The target was the Cupin 2 conserved barrel domain protein from Acidobacteriota.

Target sequence: MTKFFARLALVASVSAGSLAAQTALPPVTNDTVDRRTSAEIEKQAAELLKIAKEKPDGMGGVTLERYPGHLTMLTVRTKSGGGEMHKHFNDFFIVISGEANVLTGGTIPDAKEGANGEVRGSSVVGGVDHLIRKGDVLHISPGINHQTTVKPGTVFTYYVIKVEEPKS

Starting nanobody, numbered sequentially along the chain: QLQLVESGGGLVQAGGSMRLSCAASRNIVFYAVGWHRQAPGKQRELVAKISDGRTYYADSVKGRFTISRDNTKNTVYLQMNSLKVEDTAVYYCAARLNDFDPPYWGQGTQVTVSS

Predicted complex (target, then binder):
């Protein structure tokens, strides 16, 4: 019940950003075909839902594969996200199930920049609202503030492709 | 919350072998799991990691260390062969679900390699 409580707070918070970058696997280096059937995706999403329900932020997202210049993720949300902006990545959301509102543009009043051009805050104020649902695709270019919101009591599942925008 | 407990550390002579275990409080099949180490006065460094059947090793341990997982036991192992005094460190297990979430860390287990 309380066996591991003393450990977690001291270690993880000290170097989270640099250690997180170091734990990523290197990209695949040859031309491969990565086929994931809808049944496999549904099975994995069911496991990610269990994880999302455990986490305070209500999000279970897994990196599926890393390629030169992009990576793929499968994400399940049971709660709304905060404000986000990626200086170096395009986001493509492909909705697998459920629905969400994605607010784009506007401002993130409490924005704080972390490593690798990642900007976070509690919310986006203003901007344009996009309702997206199963089968919809949303592309968010680098530098665009966005916030994904989900209706309380519902589950939103989407595939994410993050595509790097290299400088020059 | 995911909890990780390392075990298997201790004292070993140079040239010997040792296996570390990282037991997780839940199924970690979709997590990337890594072993890191920190020698006295040094920064913590990645030693090995495993994700979805793919592995990575730091150059200093390639050919000597092997990372593996047993999903039926929610456990990841680090087999360390041909140990050197330079391998002396506290070894930590870390697990993360994706490249953007912070990892969960274990408390560490001491490995001491004597000459």
């Amino acid at each position: 019940m309380t066996k591991f409580f003393a450990r977690l707070a001291l270690v993880a918070s000290v170097s989270a950003g640099s250690l997180a970058a170091q734990t990523a696997l290197p990209p695949v280096t040859n031309d491969t075909v990565d086929r994931r059937t809808s049944a496999e995706i549904e099975k994995q999403a069911a496991e990610l839902l269990k994880i999302a329900k455990e986490k305070p932020d209500g999000m279970g997202g897994v990196t599926l594969e890393r390629y030169p210049g992009h990576l793929t993720m499968l994400t399940v949300r049971t709660k709304s996200g905060g404000g986000e902006m990626h200086k170096h990545f395009n986001d493509f959301f492909i909705v697998i199930s459920g629905e969400a509102n994605v607010l784009t543009g506007g401002t993130i009043p409490d924005a704080k920049e972390g490593a690798n051009g990642e900007v976070r805050g509690s919310s986006v104020v203003g901007g344009v609202d996009h309702l997206i649902r199963k089968g919809d695709v949303l592309h968010i270019s680098p530098g665009i503030n966005h916030q994904t919101t989900v209706k309380p009591g519902t589950v939103f599942t989407y595939y994410v492709i993050k595509v790097e925008e290299p400088k020059s | 919350q995911l909890q990780l407990v390392e075990s298997g550390g201790g004292l070993v002579q140079a040239g010997g072998s040792m296996r570390l275990s990282c037991a997780a409080s839940r199924n970690i099949v979709f997590y990337a799991v890594g072993w890191h180490r920190q020698a006295p006065g040094k920064q913590r460094e990645l030693v090995a990691k495993i994700s979805d059947g793919r592995t990575y090793y730091a150059d200093s341990v390639k050919g000597r260390f092997t990372i593996s997982r047993d999903n039926t036991k929610n456990t990841v192992y680090l087999q360390m062969n041909s140990l050197k005094v330079e391998d002396t460190a506290v070894y930590y297990c870390a697990a993360r679900l994706n490249d953007f979430d912070p990892p969960y860390w274990g408390q560490g287990t001491q490995v001491t390699v004597s000459s």

All structures were predicted, and each outcome came from comparing computed interfaces, with nothing measured experimentally.

The first candidate, D52I in the binder's CDR2, scored about level with the starting design, which remained the parent (the best design so far). The substitution exchanged a negative charge for a branched hydrophobic side chain. Neither nanobody was placed reliably on the target, so no contacts could be compared.

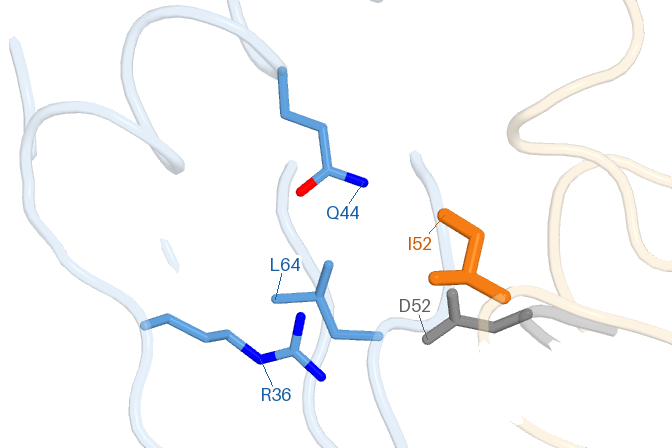
D52I with target residues R36, Q44 and L64, showing the old side chain in gray, the new one in orange and the target's residues in blue. In every panel, a dashed line is a polar contact in that particular model; some don't hold up in repeat predictions, and the text doesn't count them.

S51Q/R54Q, also in CDR2, left predicted binding essentially unchanged. One glutamine lengthened a small polar side chain and the other removed a positive charge. The binding mode stayed uncertain, and the pair was not kept.

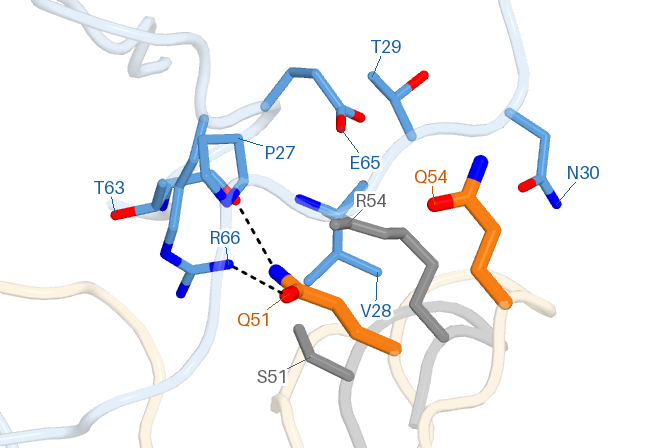
S51Q/R54Q with target residues including P27, V28, E65 and R66.

F30T/Y56I scored about the same as the parent and was also set aside. It replaced aromatic rings in CDR1 and CDR2 with smaller, branched side chains, again without settling the nanobody into a dependable position.

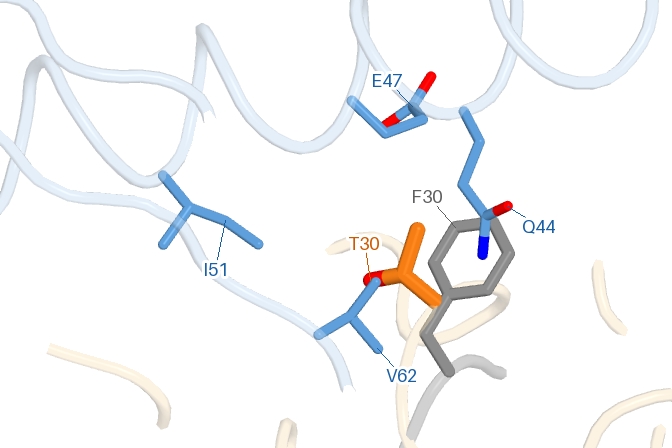
F30T with target residues Q44, E47, I51 and V62.

R54N was predicted to impair binding. A long, positively charged side chain gave way to a short, neutral amide, but the placement was too doubtful to tie the decline to any target residue.

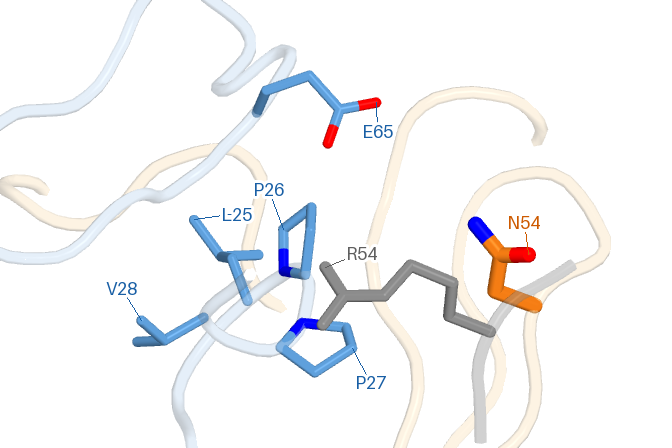
R54N with target residues L25, P26, P27, V28 and E65.

In CDR3, N98T scored below the parent. Threonine can hydrogen-bond, as asparagine can, but it branches nearer the backbone and has less reach. Without a trustworthy complex, the cause remained open.

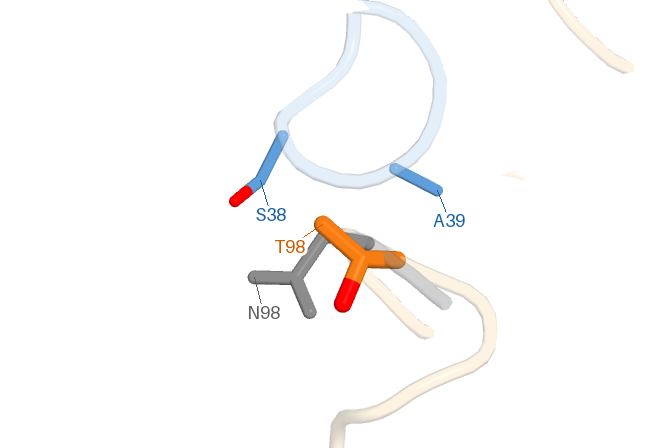
N98T with target residues S38 and A39, the parent overlaid on the candidate's pose.

The Y56R candidate was predicted to bind less well than the parent. It put a flexible, charged side chain in place of an aromatic one in CDR2, and no reliable contacts were available to explain the result.

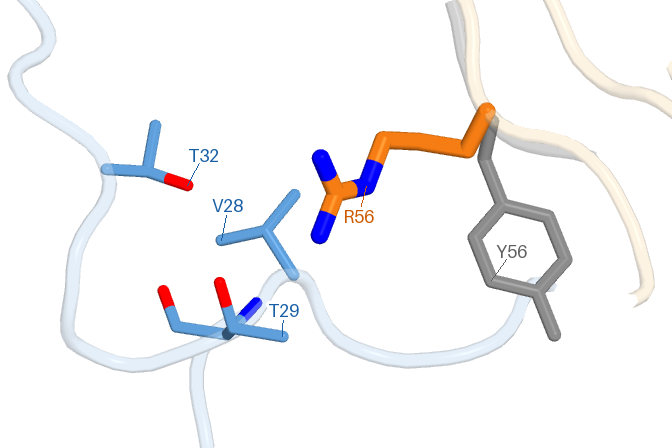
Y56R with target residues V28, T29 and T32, the parent superimposed on the new pose.

R54S scored below the parent. Like asparagine, serine removed both length and charge from this CDR2 position. Since the candidate containing the longer glutamine had held level, reach may have mattered, although that candidate also carried S51Q and all these poses were uncertain.

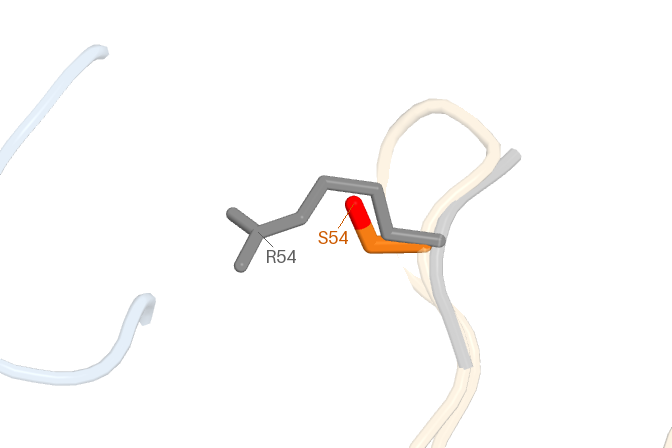
R54S with the parent overlaid on the new pose and no target residue near enough to draw.

L97R, in CDR3, was predicted to impair binding. The exchange of a hydrophobic side chain for a charged one may have been the cause, though neither structure was firm enough to show what the residue touched.

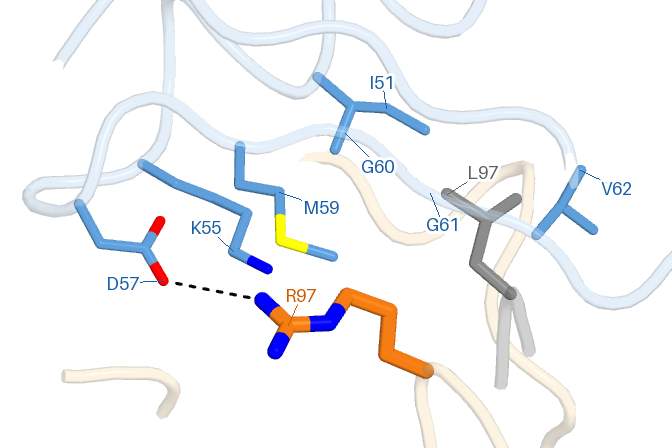
L97R with target residues including I51, K55, G61 and V62.

With D99T, which removed a negative charge from CDR3, the nanobody scored below the parent. Its position on the target was unresolved and offered no explanation. The starting design was still the parent.

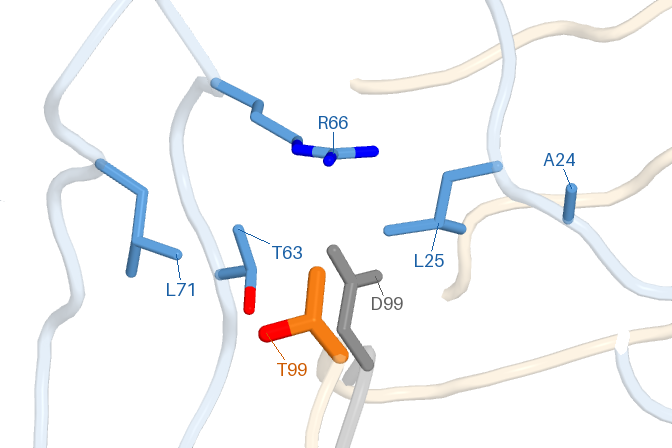
D99T with target residues A24, L25, T63, R66 and L71.

G53R/D101E was predicted to improve binding greatly, and this candidate became the parent. Where the earlier complex had been ill defined, the nanobody now took up a clear position. In CDR2, R53 formed salt bridges with target D34 and E40 and hydrogen-bonded to the backbone of target R35. It also lay against target R36, despite their like charges. In CDR3, E101 made a salt bridge with target K55.

Arginine supplied reach and charge that glycine lacked, while glutamate extended its acid group one carbon farther than aspartate. Matching charges on separate loops plausibly fixed the orientation, but the substitutions arrived together, so neither could be credited alone.

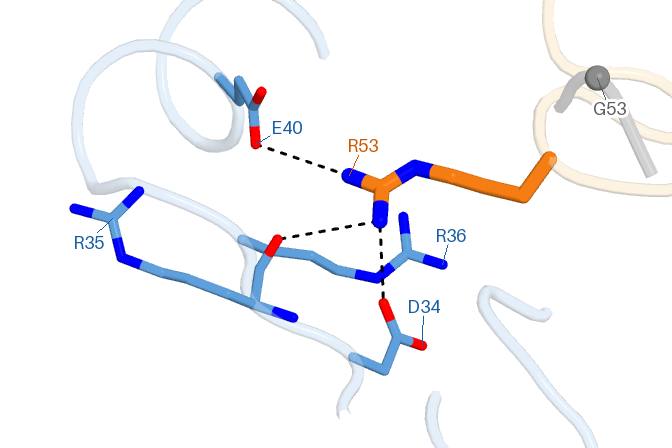
G53R with target residues D34, R35, R36 and E40, the earlier binder laid over the new pose.

On this new parent, F100Y made no appreciable difference to predicted binding and was not kept. In CDR3, F100 had rested against target L71, M73, E118 and K162. Tyrosine retained all of these except E118, while binder N98 lost its packing against target T63. The site appeared to accept either aromatic ring, with no net benefit from the hydroxyl.

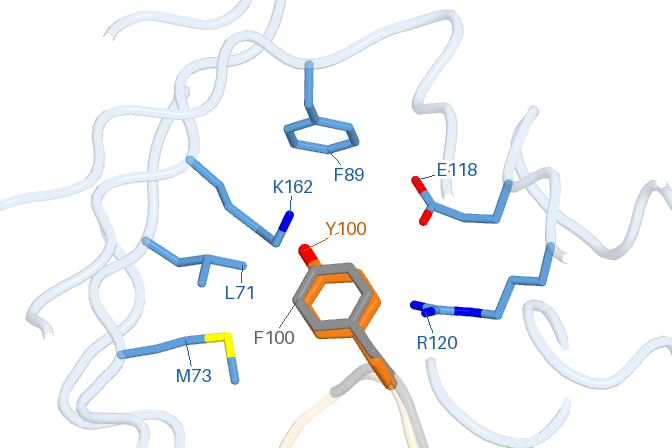
F100Y with target residues including L71, M73, E118 and K162.

N98Y/F100N scored below the parent. Binder N98 had hydrogen-bonded to the backbone of target G61 and fitted against G61, V62, T63 and M73. Tyrosine touched target M59, G61 and M73 but lacked that hydrogen bond. N100 kept no consistent hold on the target, giving up the packing of the phenylalanine ring. A new contact between binder R96 and target A20 did not compensate. The losses at either position could have explained the decline, and their shares were not separated.

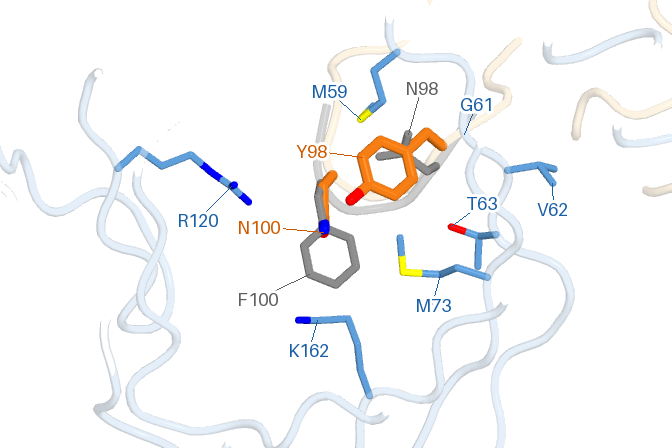
N98Y/F100N with target residues including M59, G61, T63, M73 and K162.

F30L, in CDR1, scored far above the parent and was carried forward. Phenylalanine had lain against Q44 and E47 on a target helix, and leucine kept these contacts while also reaching target L48. Elsewhere, binder R54 stopped packing against target E65. Leucine probably fitted the helix surface better than a flat, rigid ring and gained a hydrophobic partner in doing so. Smaller size alone may not have been enough, since F30T had brought no gain, although it was tried alongside Y56I in a poorly placed parent.

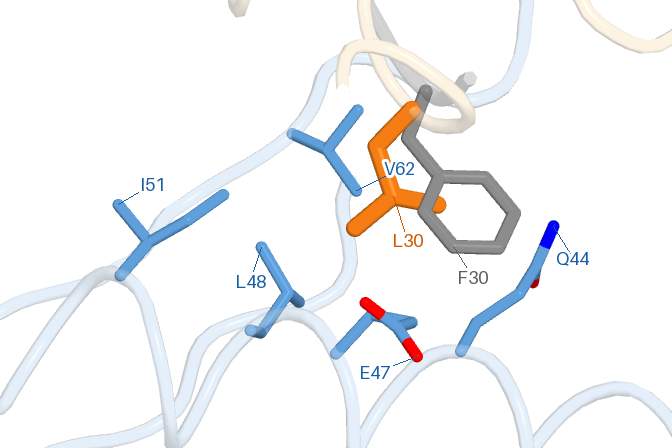
F30L with target residues Q44, E47, L48, I51 and V62.

Y56V was predicted to improve binding and gave the next parent. Both tyrosine and valine sat against target P26, so the visible differences lay elsewhere. Binder A32 and K49 gained packing against target L25 and A24, respectively, and framework L46 gained a backbone hydrogen bond to target Q22. Binder D99 lost its packing against target T63.

A compact hydrophobic residue may have let this stretch of the target settle closer to the nanobody. That reading was consistent with the poorer result for the long, charged Y56R. The similar Y56I had shown no benefit, but only in combination with F30T and before the binding mode was defined.

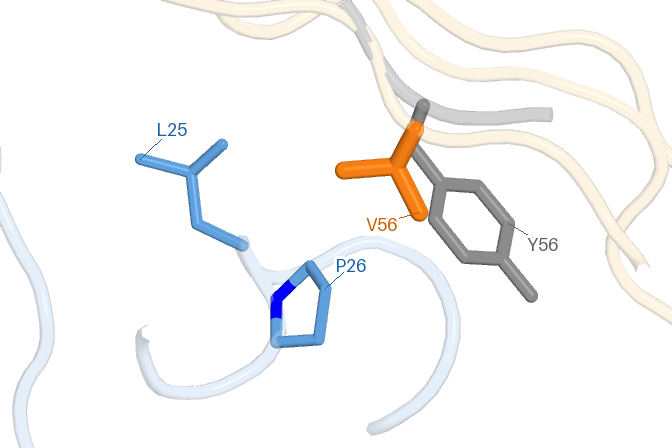
Y56V with target residues L25 and P26.

The CDR3 pair E101W/P103Y scored far below the parent. W101 lay against target M59 in place of the salt bridge from E101 to target K55. Y103 kept proline's contact with target T23 and added a hydrogen bond to its backbone. Binder D99 and F100 gained packing against target T63 and F89, respectively, but binder R54 came near the like charge of target R66. Binder A32 also lost its contact with target L25, and target Q22 lost packing from binder H36 and a backbone hydrogen bond from binder R44. The missing salt bridge, the added bulk and the loss of proline's rigidity could each have contributed.

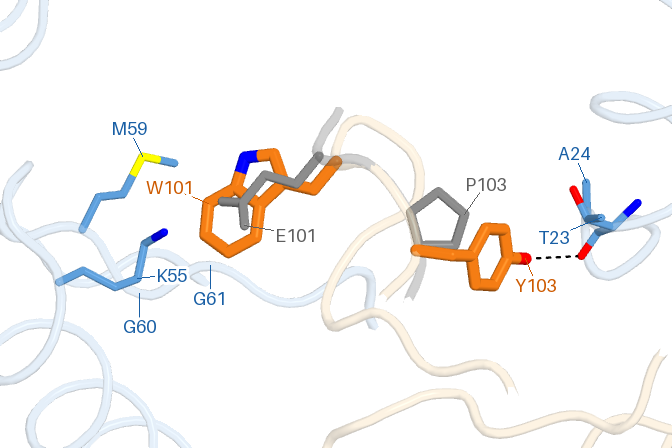
E101W/P103Y with target residues including T23, A24, K55 and M59.

R54N, now made in a parent with a defined pose, was predicted to impair binding severely. Arginine had spanned separate parts of the target, hydrogen-bonding to the backbone of P26, lying against V28 and forming a salt bridge with E65. Asparagine still touched V28 and both packed against and hydrogen-bonded to E65, but the salt bridge and the bond to P26 were gone. Target Q22 also lost packing from binder H36 and backbone hydrogen bonds from binder R44 and L46. Arginine's reach, probably helped by its charge, seemed to hold this region in place, in keeping with the earlier declines for R54N and R54S.

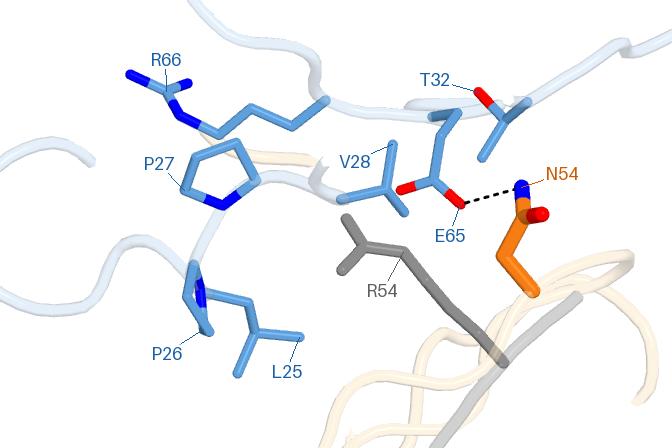
R54N with target residues including P26, V28, E65 and R66.

The best design overall was F30L/G53R/Y56V/D101E, which scored far above the starting nanobody and had a confidently predicted interface.

Its sequence: QLQLVESGGGLVQAGGSMRLSCAASRNIVLYAVGWHRQAPGKQRELVAKISDRRTVYADSVKGRFTISRDNTKNTVYLQMNSLKVEDTAVYYCAARLNDFEPPYWGQGTQVTVSS

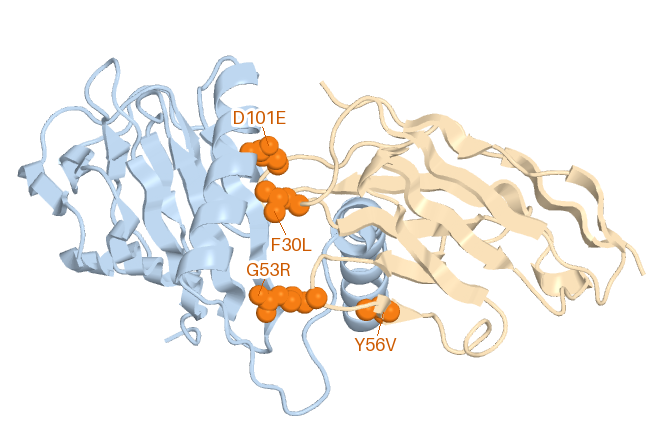
The whole final complex, with the target in pale blue, the binder in pale orange and the side chains of F30L/G53R/Y56V/D101E as orange spheres.

Against this target, the predictions favored long, charged side chains that could reach opposite charges: binder R54 for target E65 and, introduced as a pair, R53 for target D34 and E40 with E101 for target K55. Binder R26, D52 and D99 formed further salt bridges, with target E54, R36 and R66, respectively. At binder positions 30 and 56, modest aliphatic side chains were preferred to the original rings, with leucine against the target helix at L48 and valine against target P26.

In CDR3, the favored binder kept a hydrophobic L97 against target I51 and V62, a small polar N98 bonded to the backbone of target G61, and an aromatic ring at position 100 against target L71 and M73. Its framework contributed too, with H36, R44 and L46 holding target Q22, and contacts there eroded in both of the largest predicted declines. The predictions argued against short side chains at binder position 54, arginine at 56 or 97, and threonine at 98 or 99, though the arginine and threonine results came only from uncertain poses. They also disfavored the CDR3 pairs that brought in bulky rings while giving up an existing salt bridge, hydrogen bond or aromatic contact.